# Mutations in an antibody Fv against a bacterial MerR-type protein

The target is a bacterial HTH merR-type domain-containing protein.

Target sequence: MEKRNEDYSALLDVELLKKLVVGIGEVSRITGIPIRKIRYWEEKGIIQSQKDKEGTTRRYDYMNIKKILLIQEMLEEGFTLEASVKKVEKRLLTLNDMFKNLSNHLEDKSSNSEEK

Starting Fv, with heavy (HC) and light (LC) chains each numbered sequentially: VH: QVQLVQSGAEVKKPGASVKVSCKASGYNFLTSLIHWVRQAPGQGLEWMGRIYPHKGTTKYAPRLQDRVTMTRDTSTSTVYMELSSLRSEDTAVYYCARQDIDAPGDTGAFDYWGQGTTVTVSS VL: DVVMTQSPLSLPVTLGQPASISCKSSQSLLDSNGTNDLNWFQQRPGQSPRRLIYKGSNRDSGVPDRFSGSGSGTDFTLKISRVEAEDVGVYYCMQLLDFLRTFGQGTRLEIK

All structures and binding outcomes here are computed predictions, not laboratory measurements.

1. HC I101D, in CDR-H3 of the binder, is predicted to weaken binding. The isoleucine packs against target L75 and E76, and its backbone hydrogen-bonds to target K37. With aspartate, no reliable binding pose emerges. A short, negative side chain probably suits neither the leucine nor the glutamate. The starting Fv remains the working design.

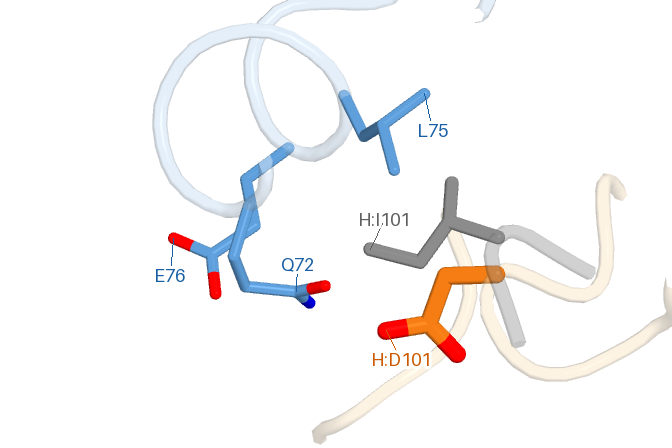
HC I101D laid onto the earlier pose near target Q72, L75 and E76, with the old side chain gray, the new one orange and target residues blue. Here and below, any dashes link polar atoms that lie close in one sampled model; the text counts only contacts that most of the models share.

2. The combination of HC Y52R, HC P104K and LC S32Y is likely detrimental to binding. Beforehand, HC Y52 in CDR-H2 hydrogen-bonds to target E76, HC P104 rests on target Y40, and the LC S32 backbone bonds to target E82. The variant cannot be placed with confidence, so no single mutation can be blamed. All three are dropped.

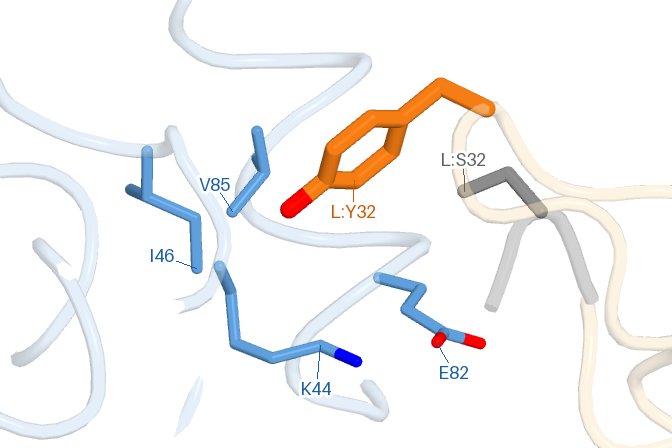
LC S32Y with target K44, I46, E82 and V85.

3. The binder receives HC P104E, and the predicted outcome is an improvement. Glutamate lies against target Y40, as proline did. The neighboring HC G105 gains a backbone hydrogen bond to that tyrosine, and LC D31 no longer sits close to the like charge of target E82. Removing the rigid proline may let CDR-H3 settle differently. This variant becomes the working design.

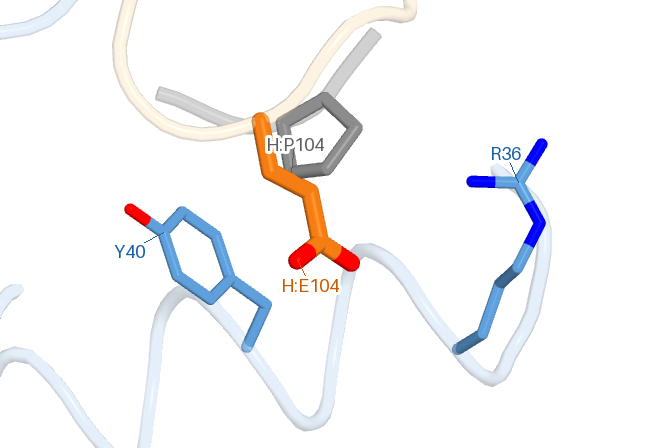
HC P104E with target R36 and Y40.

4. With HC K59N, LC D31E and LC L97H, the modelled grip is about as tight as before. HC 59 goes from packing against target E77 to grazing it, LC 31 stays on target E82, and LC 97 loses its faint contact with target F79 and A83. New packing by LC N33 on target E82 and LC L96 on target T80 may offset the losses. The mutations are not kept.

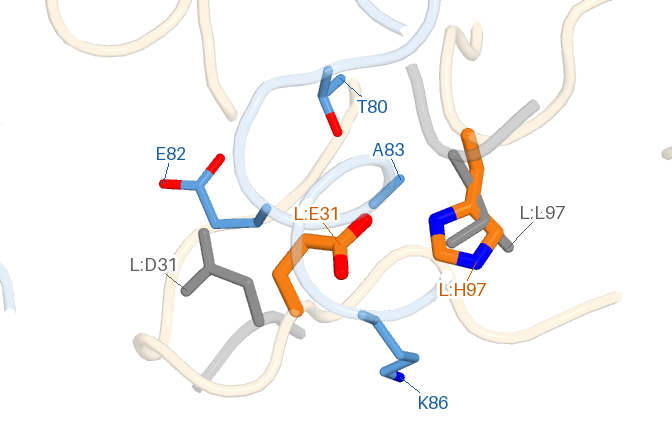
LC D31E and LC L97H with target T80, E82, A83 and K86.

5. For HC K59R, HC I101F and LC D37R together, the computed call is far worse. In the working design, HC K59 lies on target E77, HC I101 on target L75 and E76, and LC D37 just reaches target T80. The variant has no dependable pose and is discarded. All three side chains grow, so crowding is plausible, though its source is unresolved.

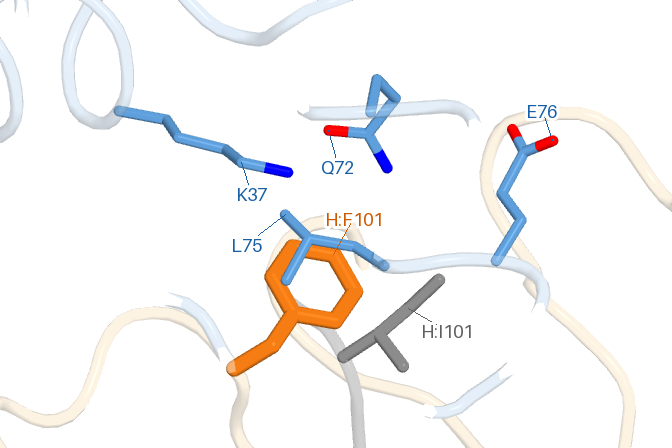
HC I101F with target K37, Q72, L75 and E76.

6. The expected consequence of HC I101G is greatly weakened binding. Glycine could still offer a backbone bond to target K37, but it has no side chain to cover target L75 and E76, and no convincing pose remains. Together with step 1, this suggests that the position needs hydrophobic bulk. Isoleucine stays.

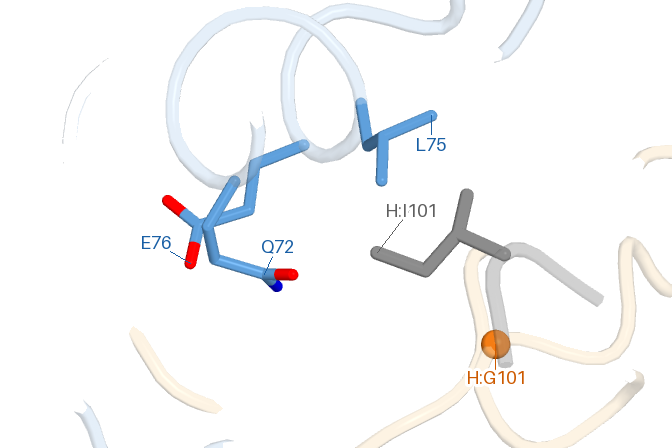
HC I101G with target Q72, L75 and E76.

7. HC L33G, HC Y52H and LC D98S, spread over three CDRs, sharply weaken predicted binding. HC L33 and HC Y52 both pack against target E76, while LC D98 only brushes target F79. Shrinking two neighbors of that glutamate may be the problem, but the new complex is too uncertain to tell. The working design stands.

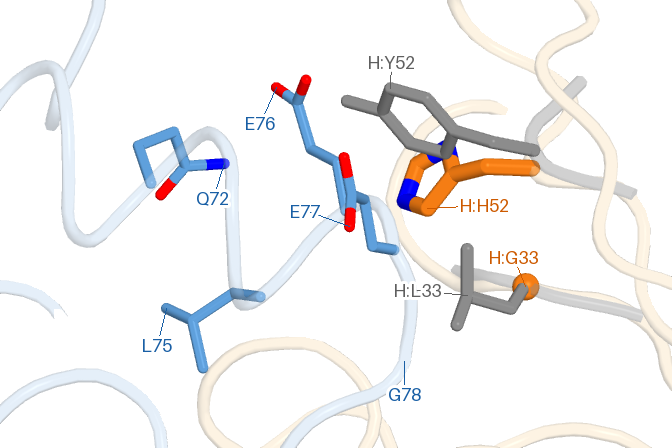
HC Y52H and HC L33G laid onto the earlier pose, with target Q72, L75, E76, E77 and G78.

8. Relative to the working design, HC K55D is likely very detrimental to binding. This CDR-H2 lysine forms a salt bridge with target E76, and the aspartate variant finds no trustworthy pose. Reversing the charge presumably turns attraction into repulsion. Lysine is retained.

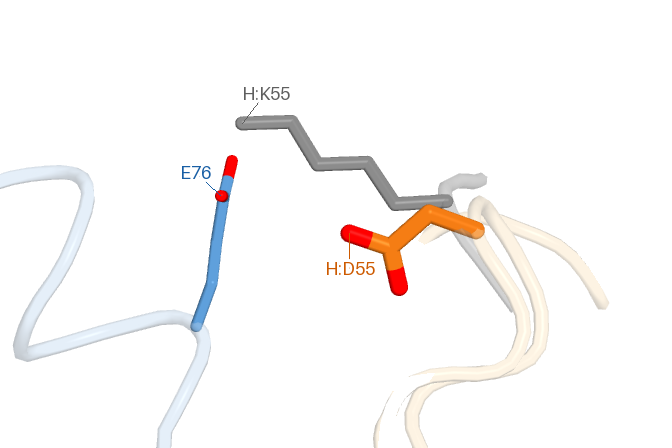
HC K55D with target E76.

9. HC Q99R is introduced in CDR-H3, and the outcome is a decline in predicted binding. Glutamine hydrogen-bonds to the backbone of target G78, in a loop. Arginine bonds to the backbones of both target G78 and F79, so the contacts do not explain the decline. Confining a large, charged group may cost more than the added bond returns. Glutamine stays.

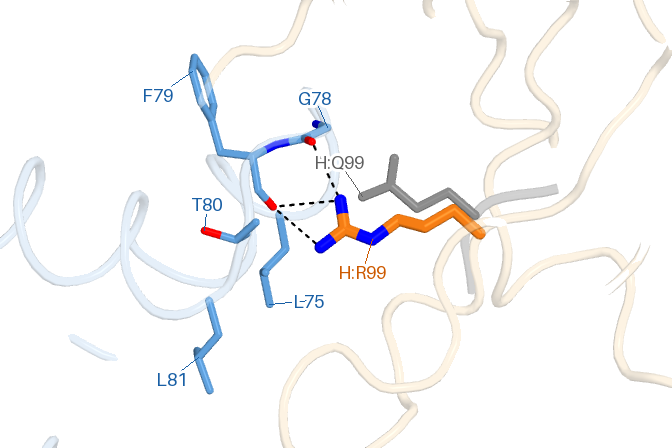
HC Q99R with target L75, G78, F79, T80 and L81.

10. The LC F99L variant's modelled grip is far tighter than before. Both side chains pack from CDR-L3 against target G78 and F79, while HC K59 loses its packing on target E77. These contacts do not account for so large a gain, but the smaller leucine may fit the target loop more comfortably than a rigid ring. LC F99L joins HC P104E in the working design.

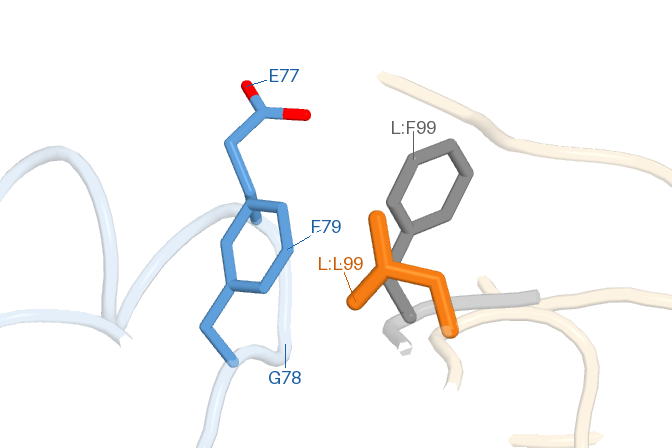
LC F99L with target E77, G78 and F79.

11. For HC G105D, the computed call is no real difference. Glycine offers a backbone hydrogen bond to target Y40, whereas aspartate bonds to that tyrosine, packs against it and forms a salt bridge with target K44. The cost of stripping water from charged groups may cancel the benefit. The working design is unchanged.

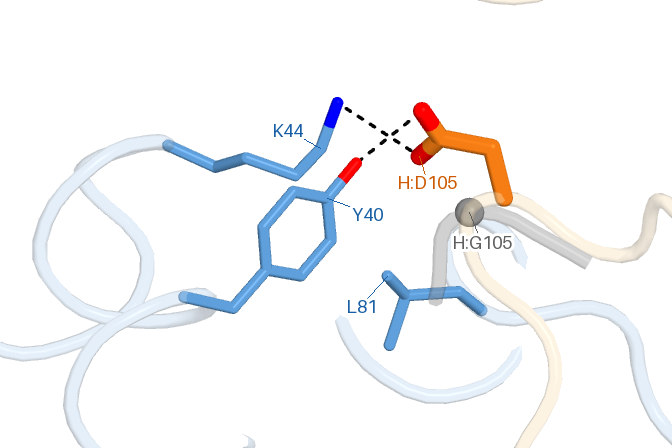
HC G105D with target Y40, K44 and L81.

12. The predicted consequence of HC E104F is roughly preserved binding. In the current working design, the glutamate lies on target Y40 and forms a salt bridge with target R36. Phenylalanine packs against both, and LC L99 gains contact with target E77. Packing apparently can stand in for charge pairing here. The mutation is not carried forward.

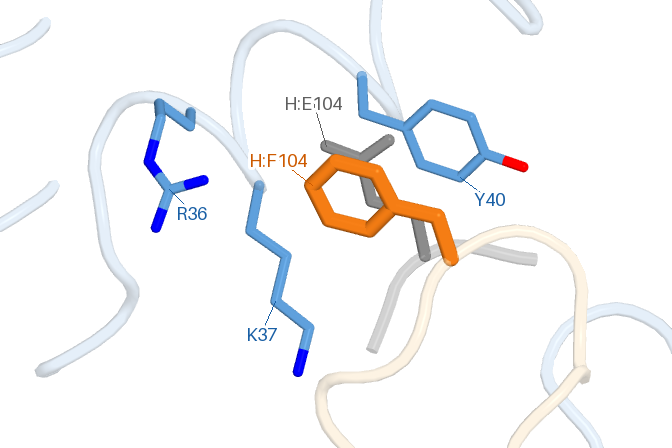
HC E104F with target R36, K37 and Y40.

13. HC Y52I, in CDR-H2, is predicted to weaken binding greatly. Isoleucine packs against target E76 and E77 but cannot supply the tyrosine's hydrogen bond to E76. HC H54 now touches and bonds to target E76, while HC I101 loses its hold on target L75. The substitute bond seems not to compensate for these losses, and tyrosine stays.

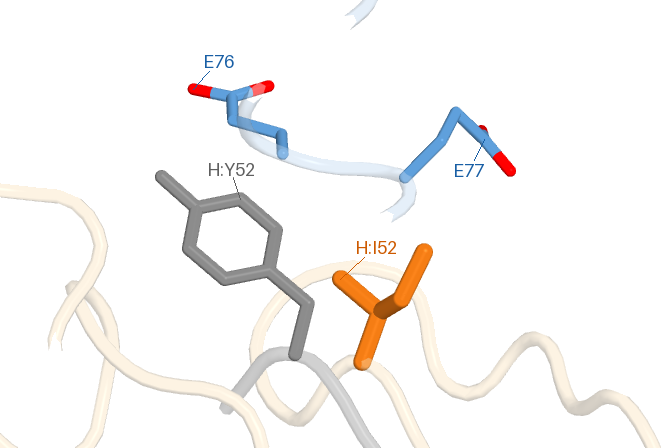
HC Y52I with target E76 and E77.

14. Together, HC L33S, HC R50S and HC Y52D are likely very harmful to binding. HC L33 only skims target residues 75 to 78, but HC R50 holds target E77 through packing, a salt bridge and a bond to its backbone, and HC Y52 holds target E76. The variant yields no credible pose and is dropped. Removing a positive charge and adding a negative one probably suits this acidic patch poorly, though the effects cannot be separated.

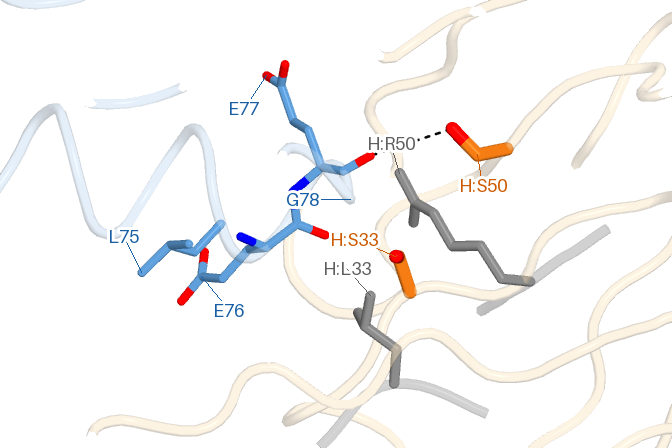
HC L33S and HC R50S with target L75, E76, E77 and G78.

15. LC L96S is made in CDR-L3, and the computed outcome is a steep decline. Leucine and serine both make only glancing contact with target T80, yet the pose shifts. LC S32 loses its hydrogen bonds to target E82, LC K55 gains a salt bridge to that glutamate, and HC Q99 packs against target G78. The leucine may act indirectly, by supporting the binder's loops, and it is retained.

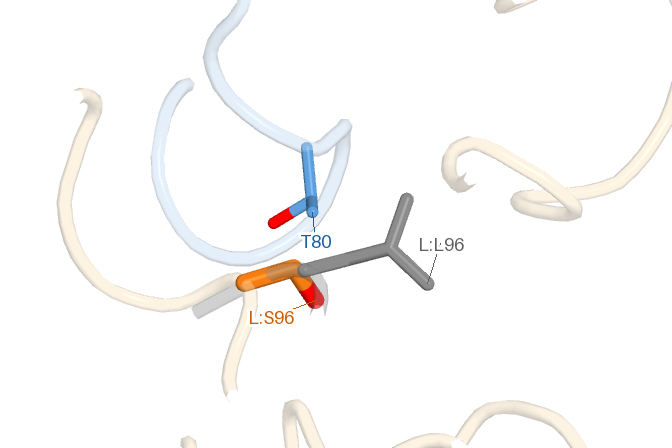
LC L96S with target T80.

16. With HC Y52R alone, the predicted grip is far looser than before. Arginine packs against target E76 and forms a salt bridge with it, but HC K55 loses its own bridge to that residue. HC I101 also loses its contacts with target K37 and L75. The new charge appears to compete for an acid that already has a partner. The mutation is set aside.

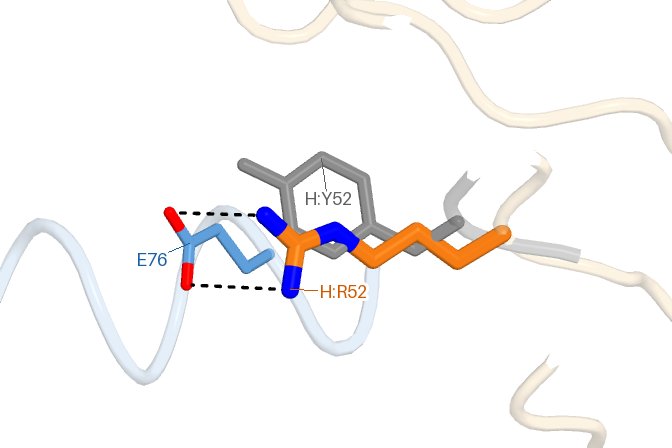
HC Y52R with target E76.

17. For HC E104P, HC G105D and LC D31H together, the computed call is better. The restored proline stays on target Y40 but gives up the bridge to target R36, while HC D105 engages target Y40 and K44. In CDR-L1, LC D31 has again been sitting near the like charge of target E82, and histidine removes that pairing while packing against target E82 and A83. LC S32 loses its bonds to target E82, but LC N33 packs there, LC D37 bonds to target T80, and HC Q99 packs against target G78. Relief of repulsion is a plausible contributor, since HC G105D alone is neutral in step 11, but no variant isolates LC D31H. All three are kept.

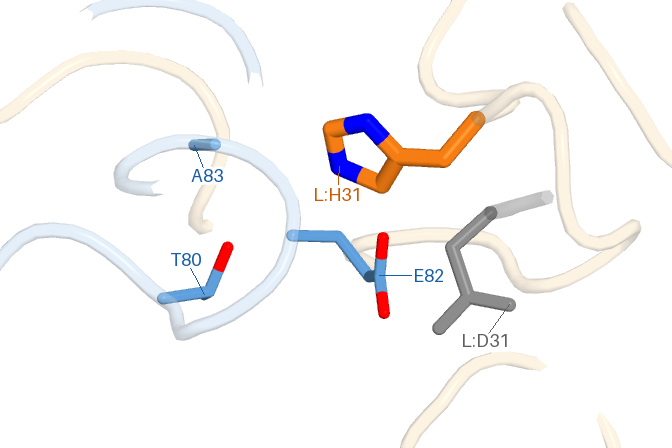
LC D31H with target T80, E82 and A83.

The best design overall comes from step 17 and differs from the start by HC G105D, LC D31H and LC F99L. It is predicted to bind far better than the start, with moderate confidence in the modelled interface.

Final sequence: VH: QVQLVQSGAEVKKPGASVKVSCKASGYNFLTSLIHWVRQAPGQGLEWMGRIYPHKGTTKYAPRLQDRVTMTRDTSTSTVYMELSSLRSEDTAVYYCARQDIDAPDDTGAFDYWGQGTTVTVSS VL: DVVMTQSPLSLPVTLGQPASISCKSSQSLLHSNGTNDLNWFQQRPGQSPRRLIYKGSNRDSGVPDRFSGSGSGTDFTLKISRVEAEDVGVYYCMQLLDLLRTFGQGTRLEIK

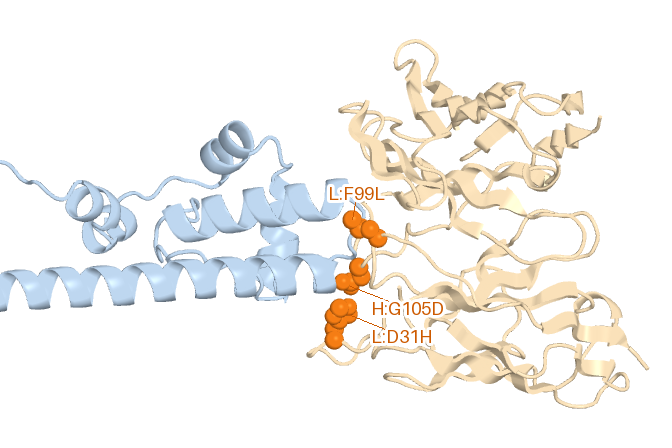
The whole final complex, with the target pale blue, the binder pale orange and side chains that differ from the start as orange spheres.

The predictions favor a binder that meets the target's helical E76 and E77 with positive charges at HC R50 and HC K55 and a hydrogen-bonding aromatic at HC Y52. Beside them, HC I101 supplies hydrophobic packing against target L75. They disfavor acid at HC 55, acid or glycine at HC 101, and isoleucine or arginine at HC 52.

Along the target loop from G78 to T80, they favor leucine over phenylalanine at LC 99, neutral glutamine over arginine at HC 99, and leucine over serine at LC 96, despite its modest direct contact.

Around target Y40 there is more latitude: HC 104 accommodates proline, glutamate or phenylalanine depending on context, and HC 105 takes glycine or aspartate. Near target E82, the predictions tentatively favor avoiding an acid at LC 31. HC D102 pairs with target K37 and HC D106 contacts target T80 and L81 in both the starting and final models, but alternatives at those positions are untested.